The target is a DUF465 domain-containing protein from Nitrososphaerota: MADLPKNFPEYLIMYKTLNNKIHELKEKENDMEDKKIIEENQLKIKTYQMEINRIKALFPEKFFDEKF

The starting binder is a nanobody, numbered sequentially along its chain: DVQLVESGGGLVQPGGSLRLSCAASGFSISEYILGWFRQAPGKEREFIGAINRTGLRTWYAYSEKGRFTISRDNSKNTLYLQMNSLRPEDTAVYYCAAFLFSSDGRDLTQYWGQGTLVTVSS

Modelled complex:
């Protein structure tokens, strides 16, 4: 059973920031036509998602789920 | 206006108990995760514990070792911290906070109280 991390308020801000970075990249992708540029953009999204997953792993399972 | 107001702080002897309240106004706490924090002079803010929006799930800092109990009463729009077996090192300003994410995780609302002083001294 995982507890909340010591600095959980700061991690909440990071989580929000990373989700916004992903949203912005997905918005830009709608305007992209070059397959190579699209692939580079998707790699950035994957990198940010990995950081989100690392943050979520510091928290109890489903903590960021509204049903919780 | 949105506000969180802590109350119930004061001077208490070692081994004593104290119950803090955190009353919210200007918003309903029912959708918020609520937390207690404290800050002693010259130290970083310390997490004490948190409670989910239904009250069915609580989390406590490892260091409190079972002396503190968090509860909430959504009908009174109030968060509580019951502190038992108080020690001089519990002396601090105690803050409550409320946190809410949008469903897509892109918006975070957080409110913080102004704090209530707890002094544990013989």
């Amino acid at each position: 059973m995982a507890d909340l991390p010591k600095n959980f308020p700061e991690y909440l801000i990071m989580y929000k920031t990373l989700n916004n970075k992903i949203h912005e990249l997905k918005e830009k992708e709608n305007d992209m036509e070059d397959k190579k540029i699209i692939e580079e953009n998707q790699l950035k999204i994957k990198t940010y998602q990995m950081e989100i997953n690392r943050i979520k792993a510091l928290f109890p399972e489903k903590f960021f789920d509204e049903k919780f | 206006d949105v506000q969180l107001v802590e109350s119930g702080g004061g001077l208490v002897q070692p081994g004593g108990s104290l119950r803090l309240s955190c009353a919210a106004s200007g918003f309903s706490i029912s959708e918020y995760i609520l937390g207690w924090f404290r800050q002693a002079p010259g130290k970083e803010r310390e997490f004490i514990g948190a409670i989910n929006r239904t009250g069915l799930r609580t989390w406590y800092a490892y260091s409190e070792k079972g002396r503190f109990t968090i509860s909430r009463d959504n009908s009174k729009n109030t968060l509580y911290l019951q502190m038992n077996s108080l020690r001089p090192e519990d002396t601090a300003v105690y803050y409550c906070a409320a946190f809410l994410f949008s469903s897509d995780g892109r918006d975070l609302t957080q409110y913080w109280g102004q704090g209530t002083l707890v002094t544990v001294s013989s």

Every structure and outcome here is a computer prediction, and nothing has been measured in a lab.

Is the binder mutation I33→L likely to hurt the interaction with the target? No, it is predicted to help. In CDR1, I33 rests against target F63, whereas leucine reaches target F8 and F68. Elsewhere, binder F47 picks up target K6, binder W59 picks up target D3, and binder R53 forms a main-chain hydrogen bond with target F68. Leucine branches farther from the backbone, which may fit these aromatic rings better. This variant becomes the template, the running best on which each new trial is built.

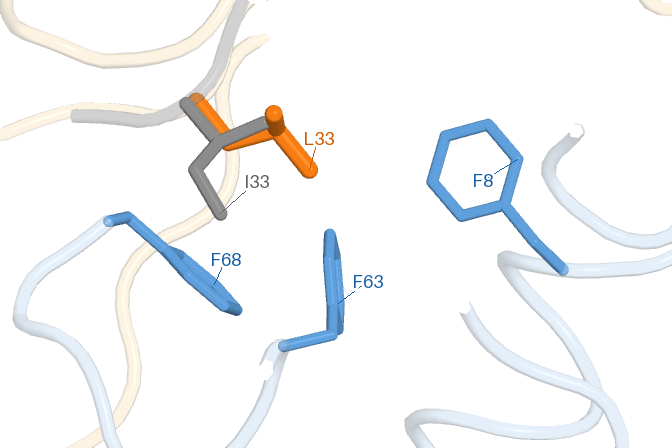
I33→L is shown with the old side chain in gray, the new one in orange, and target F8, F63 and F68 in blue. Throughout, dashed lines are the polar contacts of just the one model drawn; some don't hold up in repeat predictions, and the text doesn't count them.

Is it true that L56→A would leave predicted binding unaffected? Yes, essentially. Neither side chain at this CDR2 position keeps a lasting contact with the target, so trimming it probably removes nothing the interface uses. The template keeps L56.

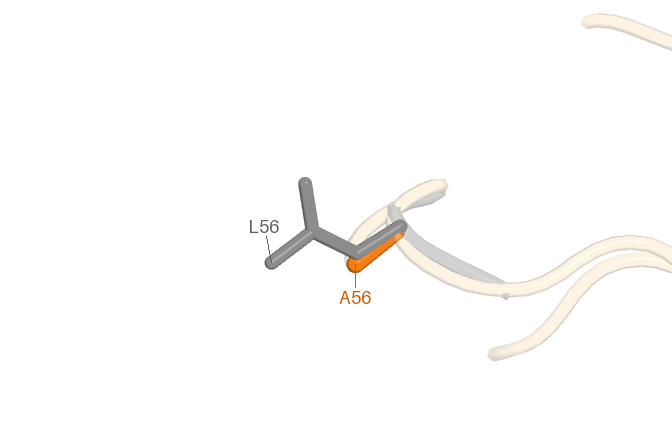
L56→A is shown, with no target residue close enough to draw.

Does G105→I strengthen the binder's modelled hold on the target? No, predicted binding gets weaker. The backbone of G105, in CDR3, hydrogen-bonds to target N19. Isoleucine loses that bond and leans on target Y15 instead. Having no side chain, glycine may let the loop bend or approach in a way that larger residues cannot. G105 stays.

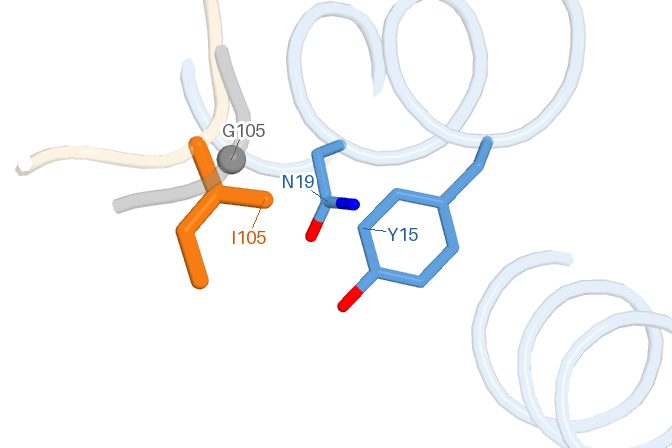
G105→I is shown with target Y15 and N19.

Would R53→G make this a weaker binder in the model? Not weaker, just about equivalent. In CDR2, R53 lies against target F68 and hydrogen-bonds to the backbone of target K67. Glycine gives up these contacts but keeps the main-chain bond with F68, suggesting that the side chain contributes little. The template is unchanged.

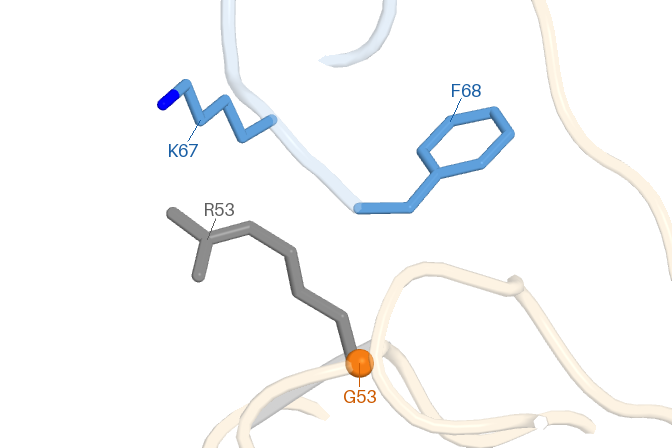
R53→G appears beside target K67 and F68.

Is E31→D likely to harm the interaction? No, it is predicted to stay about the same. The mutation shortens an acidic CDR1 side chain while preserving its charge, and neither version engages the target steadily in this trial. E31 remains.

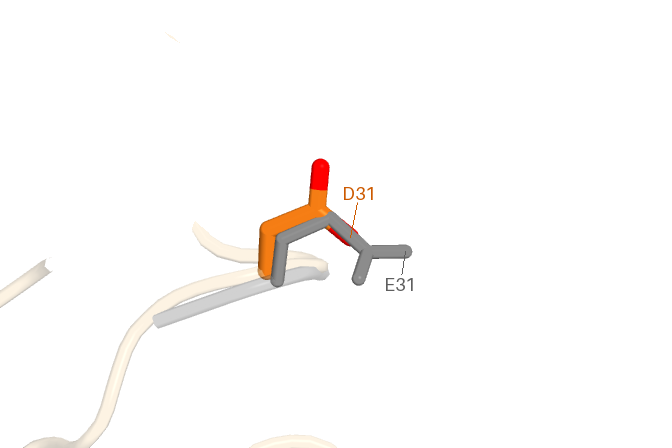
E31→D appears with no target residue near enough to include.

Would L100→K, D104→P and Q110→I together leave computed binding where it is? No, it is predicted to rise. Among these CDR3 mutations, the clearest change is at 110, where glutamine only grazes target I13 and isoleucine settles against it, a natural hydrophobic pairing. K100 skims target F68 as leucine does, P104 gives up a faint touch on target N19, and binder L33 adds target F63. The new packing may help, as may a loop stiffened by proline, but this trial cannot separate them. All three mutations enter the template.

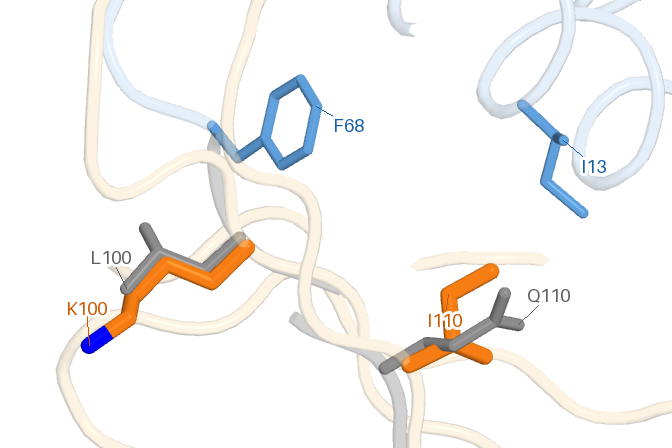
Q110→I and L100→K are shown with target I13 and F68.

Do N52→G, T58→I and I110→T tighten the predicted hold? No, modelled binding becomes far weaker. In CDR2, position 52 stops resting on target F68, and position 58 loses a marginal contact with target M1. The smaller, more polar T110 lets go of target I13. Binder F101 also parts from target K16, and binder G105 loses its bond to target N19. The loss cannot be pinned on one mutation, and none is kept.

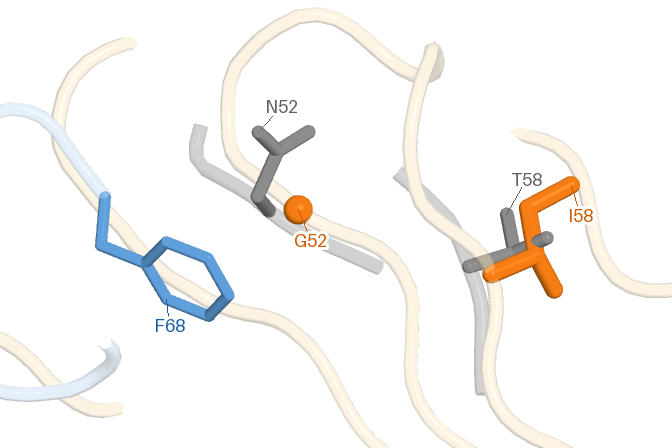
N52→G and T58→I are shown with target F68.

Is F101→L expected to make a weaker binder? No, the prediction is a stronger one. At this CDR3 position, leucine retains phenylalanine's contacts with target Y15, F64 and F68, though not with K16. Meanwhile, target F68 gains contact with binder F99 and loses it with binder N52. The contacts alone do not explain the gain, although a smaller, more flexible hydrophobic side chain may sit more easily among the rings. L101 joins the template.

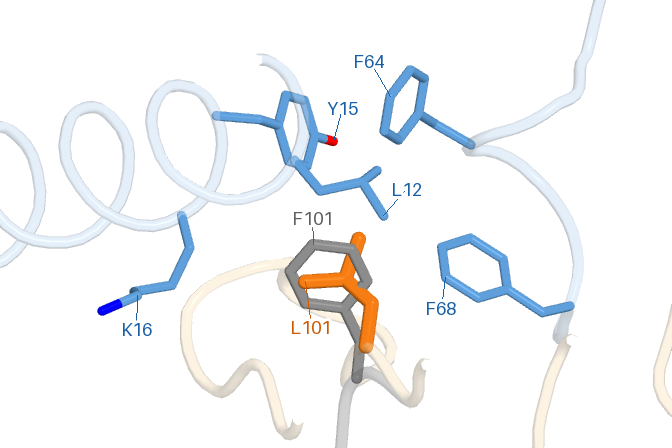
F101→L appears among target L12, Y15, K16, F64 and F68.

Is L101→D likely to hurt the interaction? Yes, predicted binding falls sharply. Aspartate forms a salt bridge with target K16 and still meets F68, but leaves Y15 and F64. The backbone bonds from binder R53 to target F68 and from binder G105 to target N19 vanish, as does binder R106's contact with N19. A salt bridge apparently cannot repay the cost of putting a charge in this aromatic patch. L101 stays.

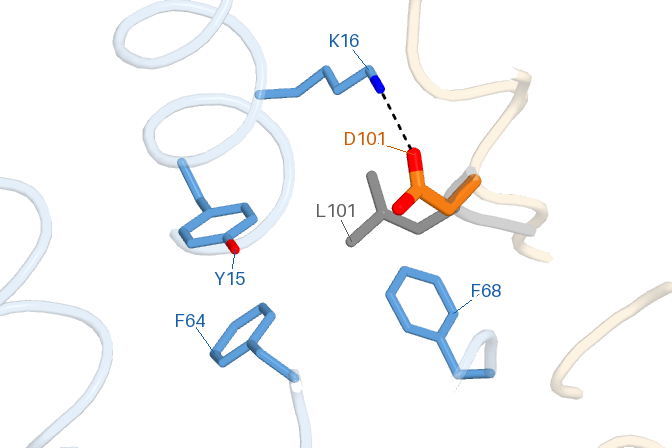
L101→D is shown with target Y15, K16, F64 and F68.

Is it true that R53→E, G105→I and R106→K would make no difference to modelled binding? No, it is predicted to drop steeply. In CDR3, R106 lies along target N19, N20 and H23 and bonds to N20 through its backbone, while lysine merely brushes target K16. I105 touches N19 and H23 but lacks glycine's hydrogen bond, and E53 keeps target K67 but loses F68. G105→I is unfavorable alone on an earlier template, so it probably contributes, but the shares are unknown. The template stands.

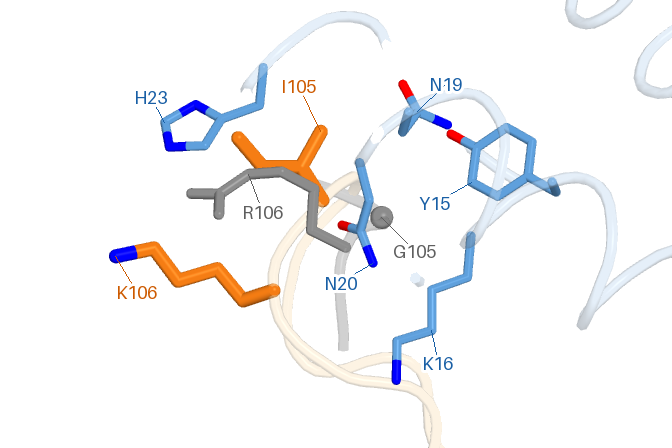
R106→K and G105→I are shown with target Y15, K16, N19, N20 and H23.

Do W59→R, F99→I and G105→E strengthen the computed grip? No, predicted binding is much weaker. In the template, W59 of CDR2 covers target D3, L4, P60 and F63, F99 of CDR3 sits against target F8, P9, L12 and F68, and G105 bonds to target N19. The mutant cannot be placed reliably on the target, so its contacts are unknown. Removing aromatic rings and adding charges plausibly spoils the fit. None of these mutations is carried forward.

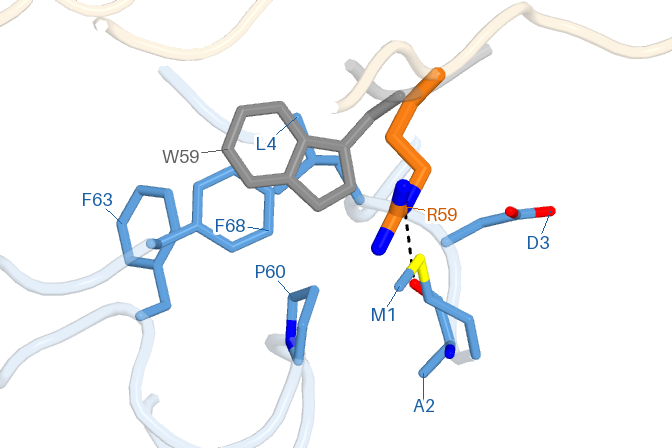
W59→R is shown with target residues including D3, L4, P60 and F63.

Does R53→Y make a weaker binder, by prediction? No, a roughly equivalent one. Like arginine, tyrosine lies against target K67 and F68 and keeps the main-chain bond to F68. Binder E31 gains contact with K67, while binder F99 loses F68. Together with the glycine trial, this suggests that position 53 accepts very different side chains. The template retains R53.

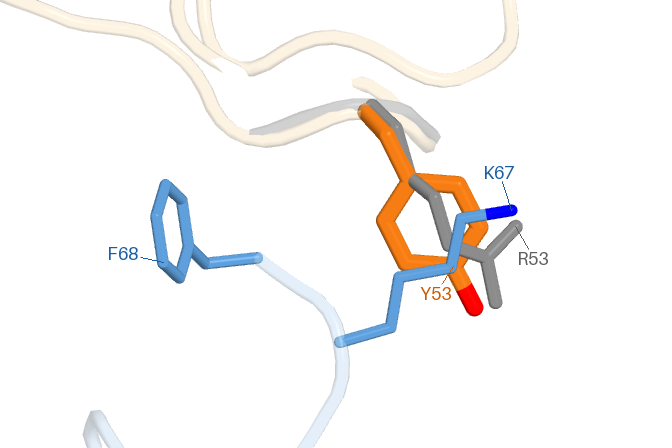
R53→Y appears beside target K67 and F68.

Is G105→T likely to damage the interaction? Yes, the predicted damage is large. Threonine loses the backbone bond to target N19 and hardly reaches N20. Its binder neighbor R106 also loses its bond to N20 and its contacts with N20 and H23. Threonine, like isoleucine, branches close to the backbone and may push this turn away from the target helix. G105 is kept.

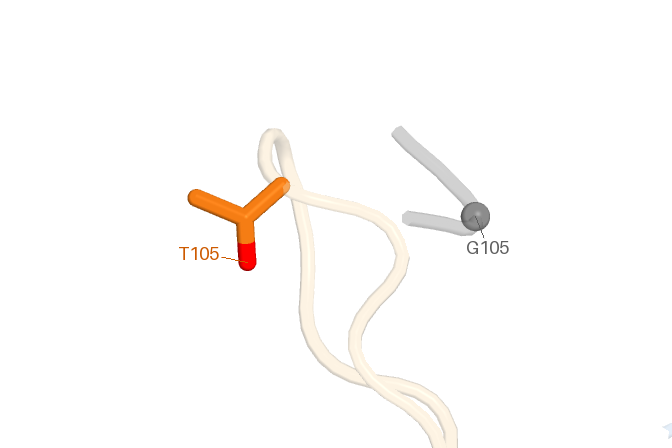
G105→T is shown with the old binder laid onto the new pose and no target residue close enough to draw.

Would W59→V leave predicted binding unaffected? No, it drops a long way. Valine still meets target D3 and L4 but not P60 or F63, probably because it cannot span the surface that tryptophan's broad ring covers. Binder R53 also leaves target K67 and F68. It bonds to the backbone of target E66 instead, and binder N52 regains F68, but these gains evidently do not compensate. W59 stays.

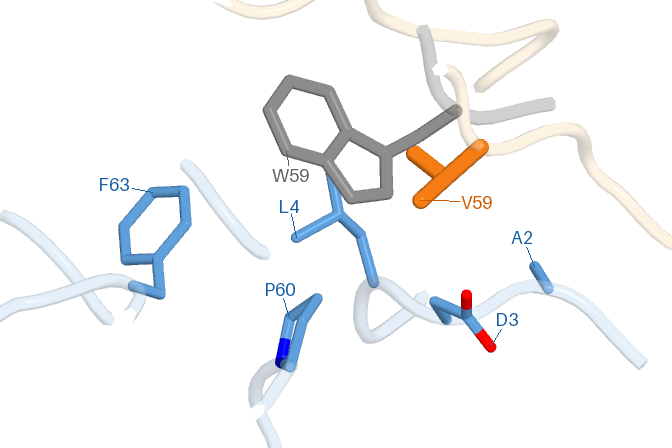
W59→V is shown with target A2, D3, L4, P60 and F63.

Do R53→L, W59→P and G105→W improve the modelled hold? No, binding is predicted to be far weaker. L53 touches target F68 without the main-chain bond and loses K67. P59 reaches only target A2 and D3, leaving L4 to binder T58. W105 trades the bond to target N19 for contact with H23, while binder R106 comes away from N20 and H23. Earlier single mutations make positions 59 and 105 the likelier causes, though neither is isolated here. The template is unchanged.

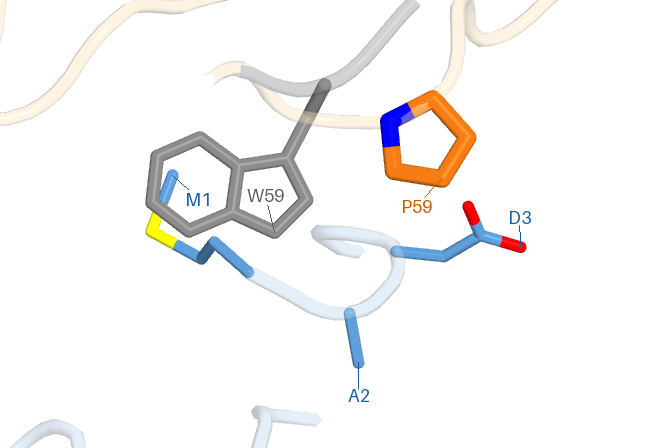
W59→P is shown with target M1, A2 and D3, with the old binder laid onto the new pose.

Are N52→S, F99→L and R106→Y expected to give a weaker binder? Yes, a much weaker one in the model. Position 52 only grazes target F68 either way. L99 holds target F8 and P9 but falls short of L12 and F68. Y106 still lies along target N19, N20 and H23, but without the backbone bond to N20. Binder G105 also loses its bond to N19, and binder R53 its packing against target K67 and F68. Reduced hydrophobic coverage and lost backbone bonds may both matter, and the template takes none of these mutations.

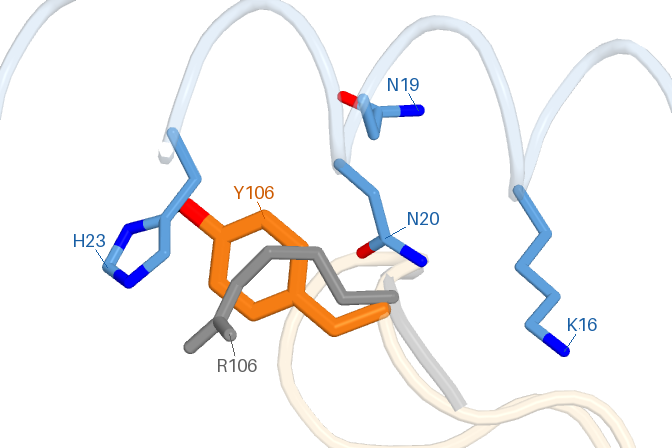
R106→Y is shown with target K16, N19, N20 and H23.

The best variant of the series carries I33→L, L100→K, F101→L, D104→P and Q110→I, and is predicted to bind far better than the start: DVQLVESGGGLVQPGGSLRLSCAASGFSISEYLLGWFRQAPGKEREFIGAINRTGLRTWYAYSEKGRFTISRDNSKNTLYLQMNSLRPEDTAVYYCAAFKLSSPGRDLTIYWGQGTLVTVSS

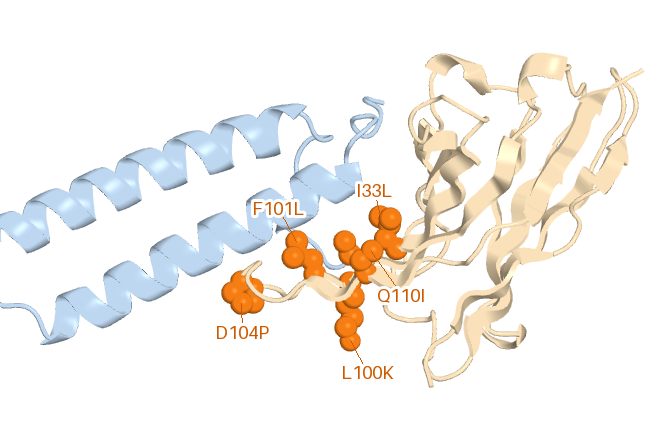
The final complex is shown with the target in pale blue, the binder in pale orange, and side chains that differ from the start as orange spheres.

Against this target, the predictions favor well-fitted hydrophobic side chains. Leucine beats isoleucine at binder position 33, facing target F8, F63 and F68, and beats both phenylalanine and aspartate at 101, facing target Y15, F64 and F68. Position 59 appears to need a broad side chain such as tryptophan to reach target P60 and F63. Binder F99 and I110 also look worth keeping, though they change only alongside other mutations. Binder F37, F47, L108 and W112 add packing, and binder R45 forms a salt bridge with target E10, but no trial tests them.

The predictions also favor G105 followed by R106, whose backbones bond to target N19 and N20, with the firmer evidence for glycine. Positions 31, 53 and 56 tolerate the single mutations tried, even though binder E31 forms a salt bridge with target K67 in the final model. What the predictions argue against is a branched or bulky residue at 105, a small one at 59, and a negative charge at 101, even one that gains a salt bridge.